The target was the tRNA-binding domain of the phenylalanine–tRNA ligase beta subunit from Syntrophus aciditrophicus.

Target sequence: GPSFSNVVVARIIALRRHPNADKLSLCEVTTGDETLPIVCGAPNIHVGDVVPLARIGAEIPGGYTIKRSKIRGELSEGMLCSEEELGIGEDTTGVMILPPNLPLGEDLA

Starting nanobody, numbered sequentially along the chain: QVQLVESGGGLVQAGGSLRLSCAASGFTSIIRATYWYRQAPGKEREWVAAIIRFGGITEYADSVKGRFTISRDNAKNTVYLQMNSLKPEDTAVYYCYVNEDDEYWGQGTQVTVSA

Predicted structure:
Amino acid sequence: GPSFSNVVVARIIALRRHPNADKLSLCEVTTGDETLPIVCGAPNIHVGDVVPLARIGAEIPGGYTIKRSKIRGELSEGMLCSEEELGIGEDTTGVMILPPNLPLGEDLA
Amino acid sequence: QVQLVESGGGLVQAGGSLRLSCAASGFTSIIRATYWYRQAPGKEREWVAAIIRFGGITEYADSVKGRFTISRDNAKNTVYLQMNSLKPEDTAVYYCYVNEDDEYWGQGTQVTVSA
Repeated sequence: GPSFSNVVVARIIALRRHPNADKLSLCEVTTGDETLPIVCGAPNIHVGDVVPLARIGAEIPGGYTIKRSKIRGELSEGMLCSEEELGIGEDTTGVMILPPNLPLGEDLA
Repeated sequence: QVQLVESGGGLVQAGGSLRLSCAASGFTSIIRATYWYRQAPGKEREWVAAIIRFGGITEYADSVKGRFTISRDNAKNTVYLQMNSLKPEDTAVYYCYVNEDDEYWGQGTQVTVSA
């Protein structure tokens, strides 16, 4: 079976620079049913990208659980994942960009 | 029990180096960001450096850029602060800090830099 759980298809609908950290972005990410604030440091993301979102409570390779986090003073209610973080590839250059036609909210596991 | 434990502080002459460690234990969650703060006598606690687990991002306060390096050993669940070219104004208690659901502070380690 898959090595992760509670990772869903999501779309980035807004991006802005983190007020306290030049290398971080504040993302608004939609699963179709809800919009969540996510702090992300990947250099490769743009508004409109479809991405894997590990929701709060997600389990990812290494036995880790995703919890709500406050990163440089900004709330993050999940994590955008790379191929390496999901254990499905070795790409470390940034967040995995998914085909744009995937249904929002679809469980990737 | 969730714990952060700092070590590696001490007395050093100006221009010297120290390496601080922050060992995390009892966390079942991924720690996405770890921070170093410091507090000098009579001053407010101030941010020094941060390391963000995914993306490999490090950030530094202007006063320490180029002299301090933050790094992480995931196998040991430990974050390090390498402090080079130390100045008397770096004298402080250094704390590590994590915010994953709750805020967690270490007990601190004293760094004293003599002229």

All structures and outcomes here were computed with a structural model, so they are plausible predictions rather than measurements.

## Trial 1: Position 57

The first replacement was isoleucine 57 to valine, in the binder's CDR2 loop, where Ile57 rested against target Lys23 and Gly41. The variant underperformed the starting nanobody in silico and was dropped. Val57 kept those neighbours and added target Leu24, so the contacts did not explain the loss.

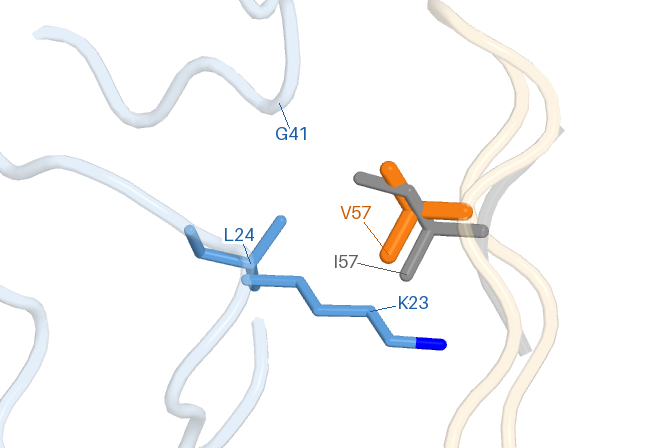
Isoleucine 57 to valine, with the old side chain in gray, the new one in orange, and target Lys23, Leu24 and Gly41 in blue. These views use one predicted model apiece and draw its polar contacts as dashes; the discussion ignores those that don't recur across predictions.

## Trial 2: Positions 30 and 35

CDR1 received isoleucine 30 to histidine and tyrosine 35 to leucine. Ile30 touched target Ile60 and Tyr64 and shared a backbone hydrogen bond with Thr65, while Tyr35 hydrogen-bonded to the target backbone at Lys70 and Arg72.

The pair was predicted to weaken binding greatly and was discarded. No reliable bound position emerged. Losing either a hydrophobic contact or the tyrosine hydroxyl could have been responsible.

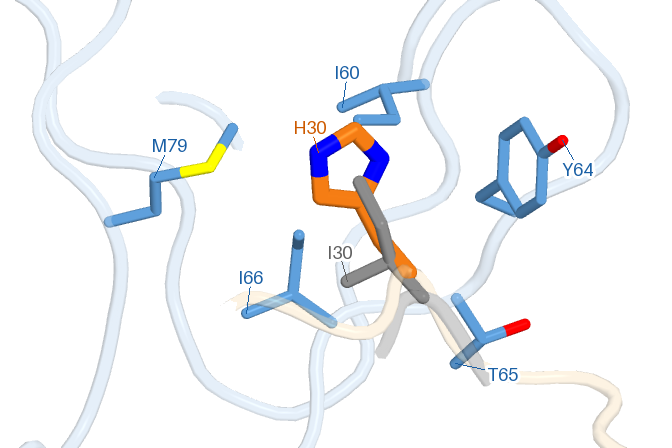
Isoleucine 30 to histidine, near target Ile60, Tyr64 and Thr65.

## Trial 3: Position 32

Arginine 32 to glutamine altered a CDR1 residue that hydrogen-bonded to the target backbone at Lys67 and Gly78 and leaned on Met79. Predicted binding was essentially unchanged, so the starting nanobody remained the working design.

Gln32 hydrogen-bonded to target Ser69 and touched Ile71, while binder Asn99 lost its bond to that serine. The gains and losses may have cancelled.

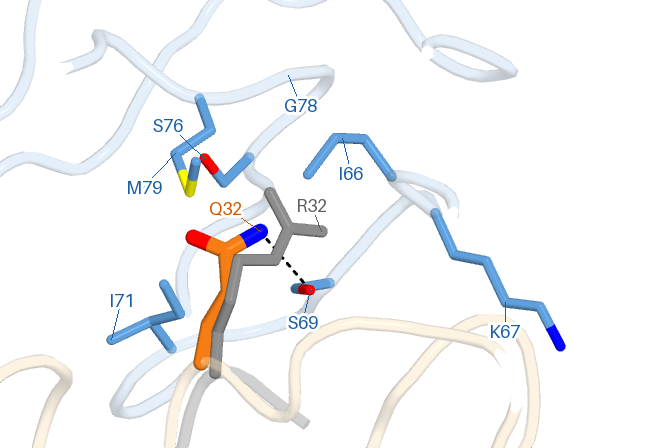
Arginine 32 to glutamine, among target Lys67, Ser69, Ile71, Gly78 and Met79.

## Trial 4: Positions 52 and 57

This trial combined isoleucine 52 to leucine with isoleucine 57 to leucine in CDR2. Ile52 only grazed target Ile71, and Ile57 lay against target Lys23 and Gly41.

The variant underperformed badly in silico, could not be placed with confidence and was set aside. Leucine matches isoleucine in size but branches farther from the backbone, so shape probably mattered at one or both sites.

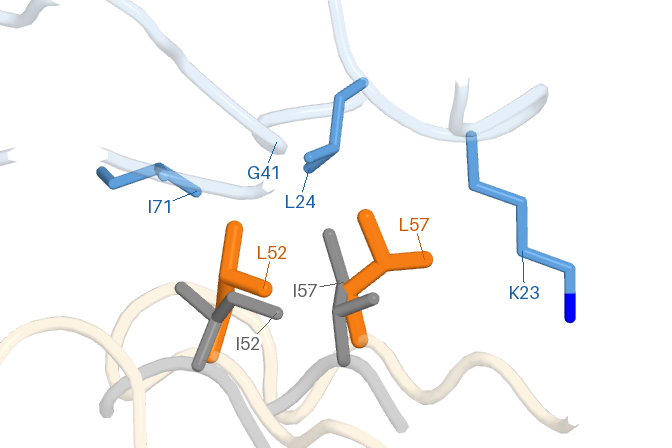
Isoleucines 52 and 57 to leucine, with target Lys23, Leu24, Gly41 and Ile71.

## Trial 5: Positions 29 and 33

Next came serine 29 to asparagine and alanine 33 to proline, at CDR1 sites touching target Lys67 and Ile71, respectively. Together they were predicted to weaken binding, and neither was kept. The bound arrangement was uncertain. Proline restricts the backbone and might have distorted the loop, but this trial could not separate the replacements.

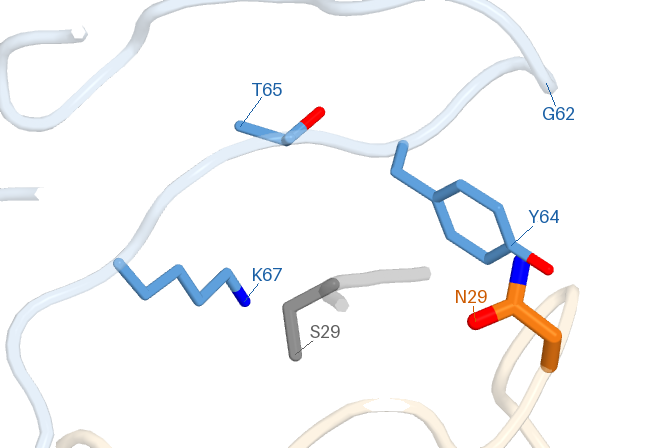
Serine 29 to asparagine, overlaid on the earlier design's pose beside target Tyr64, Thr65 and Lys67.

## Trial 6: Positions 32 and 35

Arginine 32 to serine was paired with tyrosine 35 to phenylalanine. Both original side chains hydrogen-bonded to the target backbone, the arginine at Lys67 and Gly78 and the tyrosine at Lys70 and Arg72.

This variant underperformed in silico and was dropped, with no dependable model of the complex. Phenylalanine lacks tyrosine's hydroxyl and serine lacks arginine's reach, so either may have removed an anchor.

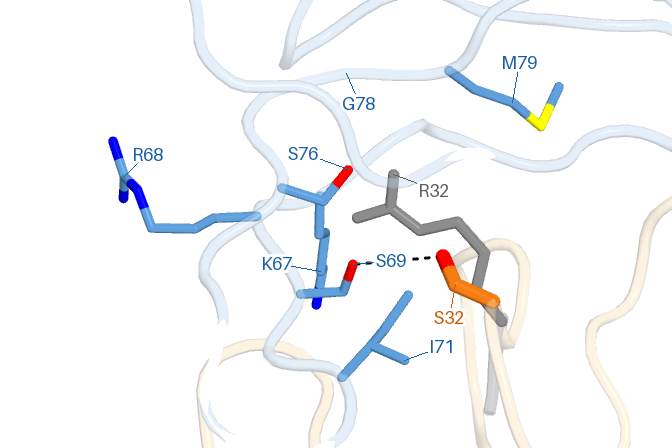
Arginine 32 to serine, near target Lys67, Gly78 and Met79.

## Trial 7: Positions 29 and 32

Serine 29 to asparagine returned alongside arginine 32 to glutamine. Ser29 sat against target Lys67, while Arg32 reached target Lys67, Gly78 and Met79. The combination was predicted to strengthen binding and became the working design.

Asn29 still touched target Lys67, and Gln32 settled against target Ser69 and Ile71. Since Gln32 alone had made little difference, Asn29 probably supplied the gain, by itself or in cooperation with the glutamine.

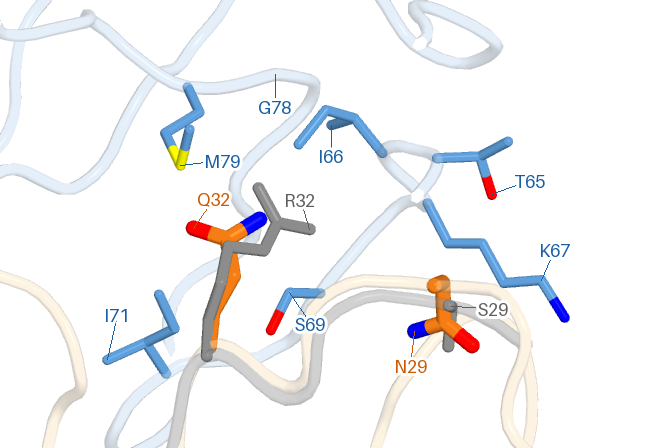
Serine 29 to asparagine and arginine 32 to glutamine, with target Lys67, Ser69 and Ile71.

## Trial 8: Positions 53 and 57

In CDR2, arginine 53 to tryptophan accompanied isoleucine 57 to valine. Arg53 had no consistent partner, while Ile57 now touched target Lys23, Leu24 and Gly41. The variant outperformed the working design in silico, and both replacements were carried forward.

Trp53 hydrogen-bonded to target Glu85, Val57 lost touch with target Gly41, and binder Gln32 gained a bond to the backbone of target Lys67. Valine alone had been unfavorable earlier, making tryptophan the likelier contributor, although it was never tested separately.

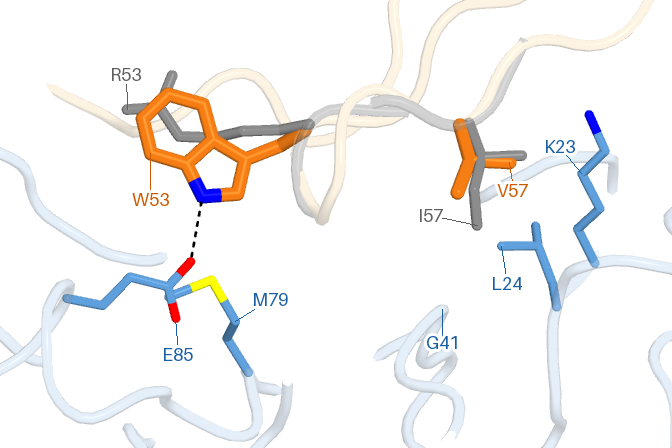
Arginine 53 to tryptophan and isoleucine 57 to valine, with target Lys23, Leu24, Gly41 and Glu85.

## Trial 9: Position 56

Glycine 56 to arginine put a long, charged side chain at a CDR2 site with no stable target contact. Binding was predicted to weaken sharply, so glycine stayed.

Arg56 formed a salt bridge with target Glu85, but binder Thr28 lost a hydrogen bond to target Thr65, and binder Ile30 left target Ile66 and Met79. Accommodating arginine may have pulled CDR1 out of place.

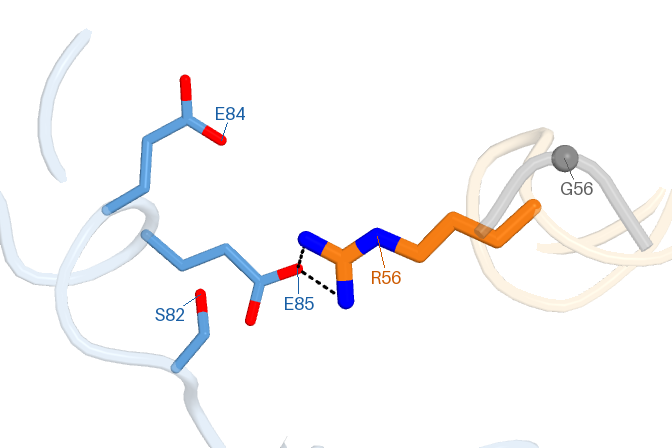
Glycine 56 to arginine, beside target Ser82, Glu84 and Glu85.

## Trial 10: Position 100

Glutamate 100 to tyrosine changed a CDR3 residue that hydrogen-bonded to target Ser69. In silico, the variant underperformed by a wide margin and was rejected.

The ring lay against target Lys67 and Ser69 without that bond. Binder Asp101 gained a salt bridge to target Lys67, but binder Thr28 and Ile30 lost backbone bonds to target Thr65. A bulky, neutral ring seemed a poor substitute for an acid beside this positively charged stretch.

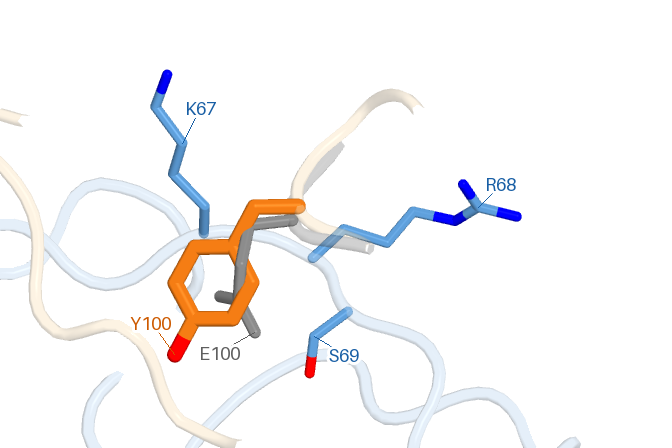
Glutamate 100 to tyrosine, with target Lys67, Arg68 and Ser69.

## Trial 11: Positions 29 and 101

Asparagine 29 to tyrosine came with aspartate 101 to serine. Both original residues touched target Lys67, and Asp101, in CDR3, also hydrogen-bonded to the backbone of target Arg68. The pair was predicted to weaken binding severely and went no further.

Tyr29 touched target Thr65 and Lys67, while Ser101 kept only the backbone pairing with target Arg68. Binder Thr28 and Asn99 also lost hydrogen bonds. Added bulk, lost charge or both could have been the cause.

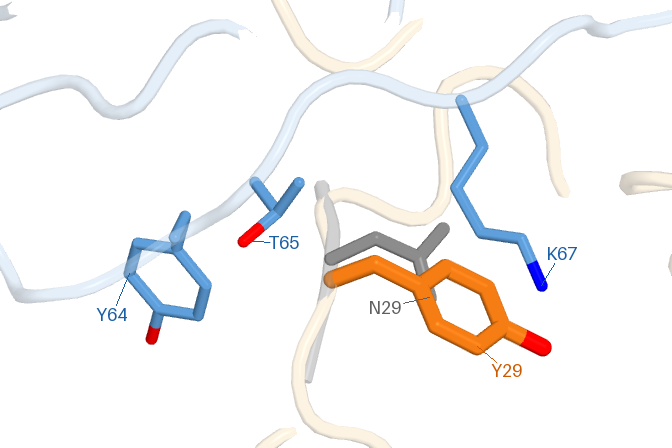
Asparagine 29 to tyrosine, near target Tyr64, Thr65 and Lys67.

## Trial 12: Position 100

Glutamate 100 to arginine reversed the charge of the side chain bonded to target Ser69. The result heavily underperformed the working design in silico, and glutamate was retained.

Arg100 bonded to the backbone of target Thr65 and touched Lys67. CDR1 rearranged, with Thr28 losing its bonds to target Thr65 and Asn29 moving to target Gly62 and Tyr64. Together with the tyrosine result, this suggested a preference for negative charge near target Lys67 and Arg68.

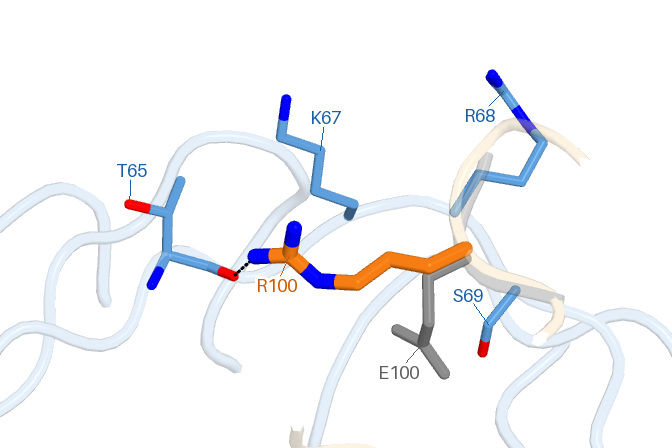
Glutamate 100 to arginine, with target Thr65, Lys67, Arg68 and Ser69.

## Trial 13: Positions 54 and 59

CDR2 received phenylalanine 54 to histidine and glutamate 59 to methionine. Phe54 contacted target Gly41, Ala42 and Gly94, while Glu59 touched target Ala21 and bonded to the backbone of Asp22. The replacements were predicted to weaken binding and were not adopted.

His54 hydrogen-bonded to target Glu85 and the Leu80 backbone, and Met59 rested against target Ala21, Leu24 and Arg72. These contacts may not have repaid the loss of a hydrophobic ring or an acid.

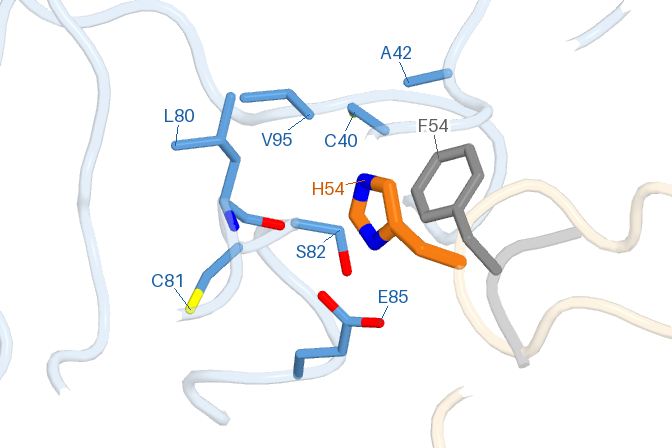
Phenylalanine 54 to histidine, among target Ala42, Leu80, Cys81, Glu85 and Val95.

## Trial 14: Position 99

Asparagine 99 to tyrosine enlarged a CDR3 residue that touched target Lys70 and made backbone hydrogen bonds with it and Ser69. The variant underperformed in silico, leaving the working design unchanged. Tyr99 pressed against both target residues but lost the backbone pairing with Lys70, perhaps because its ring crowded the chains apart.

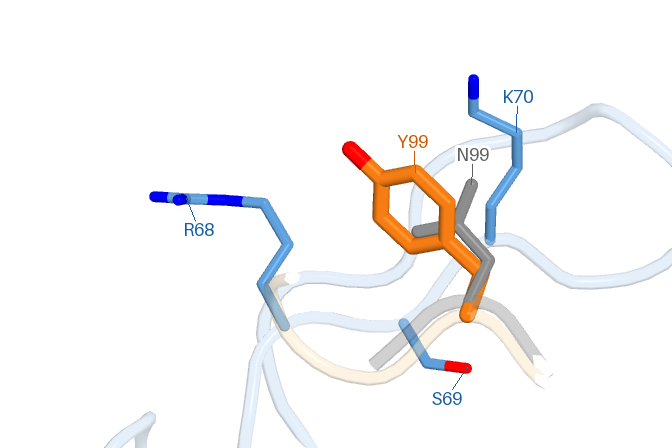
Asparagine 99 to tyrosine, beside target Arg68, Ser69 and Lys70.

## Trial 15: Position 29

Asparagine 29 to serine restored the starting residue at a site touching target Lys67. The reversal was predicted to weaken binding greatly, so asparagine stayed.

Ser29 kept the lysine contact, but binder Thr28 lost a backbone hydrogen bond to target Thr65. This isolated the value of Asn29, which may have acted by shaping the surrounding loop.

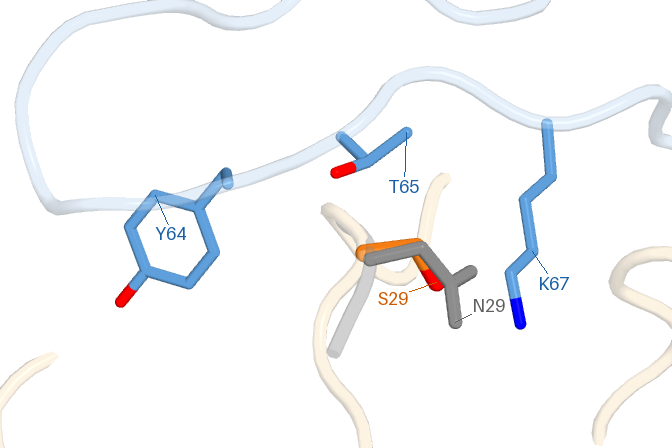
Asparagine 29 to serine, with target Tyr64, Thr65 and Lys67.

## Trial 16: Position 31

Isoleucine 31 to leucine altered a CDR1 residue with no lasting target contact. This variant outperformed the working design in silico and took its place.

Leu31 made no steady contact either, but the nanobody shifted on the target. Binder Gln32, Ile52 and Trp53 gained contacts with target Ile66, Ile71 and Leu24, respectively, while binder Thr28 and Ile30 lost their backbone bonds to target Thr65. The benefit was probably indirect, through better packing on hydrophobic residues.

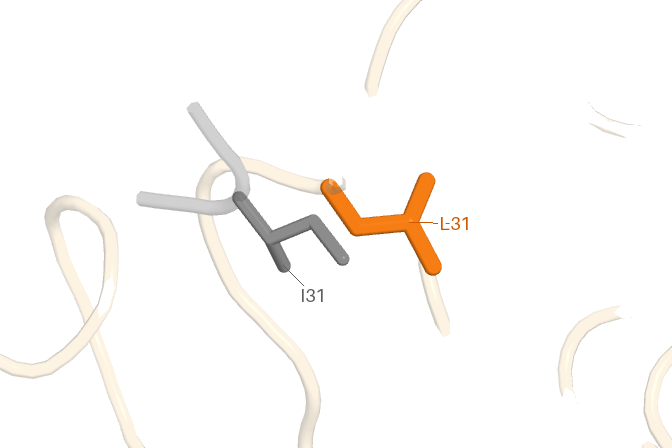
Isoleucine 31 to leucine, with no target residue close enough to draw.

## Trial 17: Positions 56 and 100

Glycine 56 to arginine was combined with glutamate 100 to aspartate. Gly56 still lacked a regular partner, and Glu100 now lay against target Lys67. The pair underperformed in silico and was discarded.

Arg56 again formed a salt bridge with target Glu85, Asp100 kept the lysine contact, and binder Asn29 and Asn99 gained interactions. The contacts did not explain the decline. Arginine's earlier result made it a suspect, but aspartate's shorter reach could also have mattered.

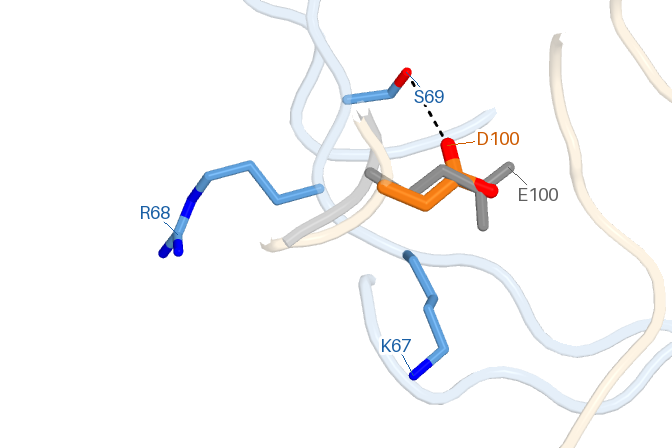
Glutamate 100 to aspartate, near target Lys67, Arg68 and Ser69.

## What the predictions favored

The best design came from trial 16 and far outperformed the starting nanobody in silico, with a confidently modelled interface. It carried serine 29 to asparagine, isoleucine 31 to leucine, arginine 32 to glutamine, arginine 53 to tryptophan and isoleucine 57 to valine.

Final sequence: QVQLVESGGGLVQAGGSLRLSCAASGFTNILQATYWYRQAPGKEREWVAAIIWFGGVTEYADSVKGRFTISRDNAKNTVYLQMNSLKPEDTAVYYCYVNEDDEYWGQGTQVTVSA

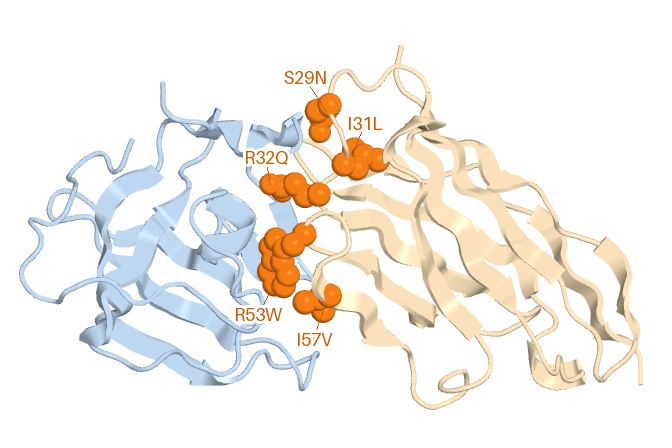
The final complex, with the target in pale blue, the binder in pale orange and side chains that differ from the start as orange spheres.

Along the target's positively charged stretch from Lys67 to Arg72, the predictions favored acids and compact polar side chains. In the final model, binder Asn29, Gln32, Glu100 and Asp101 gathered around target Lys67, with the aspartate forming a salt bridge. Binder Asn99 paired with the backbone of target Lys70, and binder Glu59 formed a salt bridge with target Arg72. Binder Tyr35 and Trp47 lay against that arginine, with the tyrosine also bonding to the target backbone.

On the neighbouring nonpolar surface, they favored aromatic and branched hydrophobic residues. Binder Trp53 covered target Leu24, Val39, Cys40, Gly41, Ile71 and Met79. Binder Ile30 and Phe54 met target Tyr64, and binder Ile52 met target Ile71. Leucine at binder position 31 and glycine at 56 were preferred despite lacking steady contacts, probably for how they positioned the loops.

The predictions argued against serine at binder position 29, arginine at 56, tyrosine at 99, and tyrosine or arginine at 100. Replacing Tyr35 also looked risky, though it was only tried in pairs. Overall, they favored a good fit across all the loops over a new salt bridge or larger side chain that disturbed it.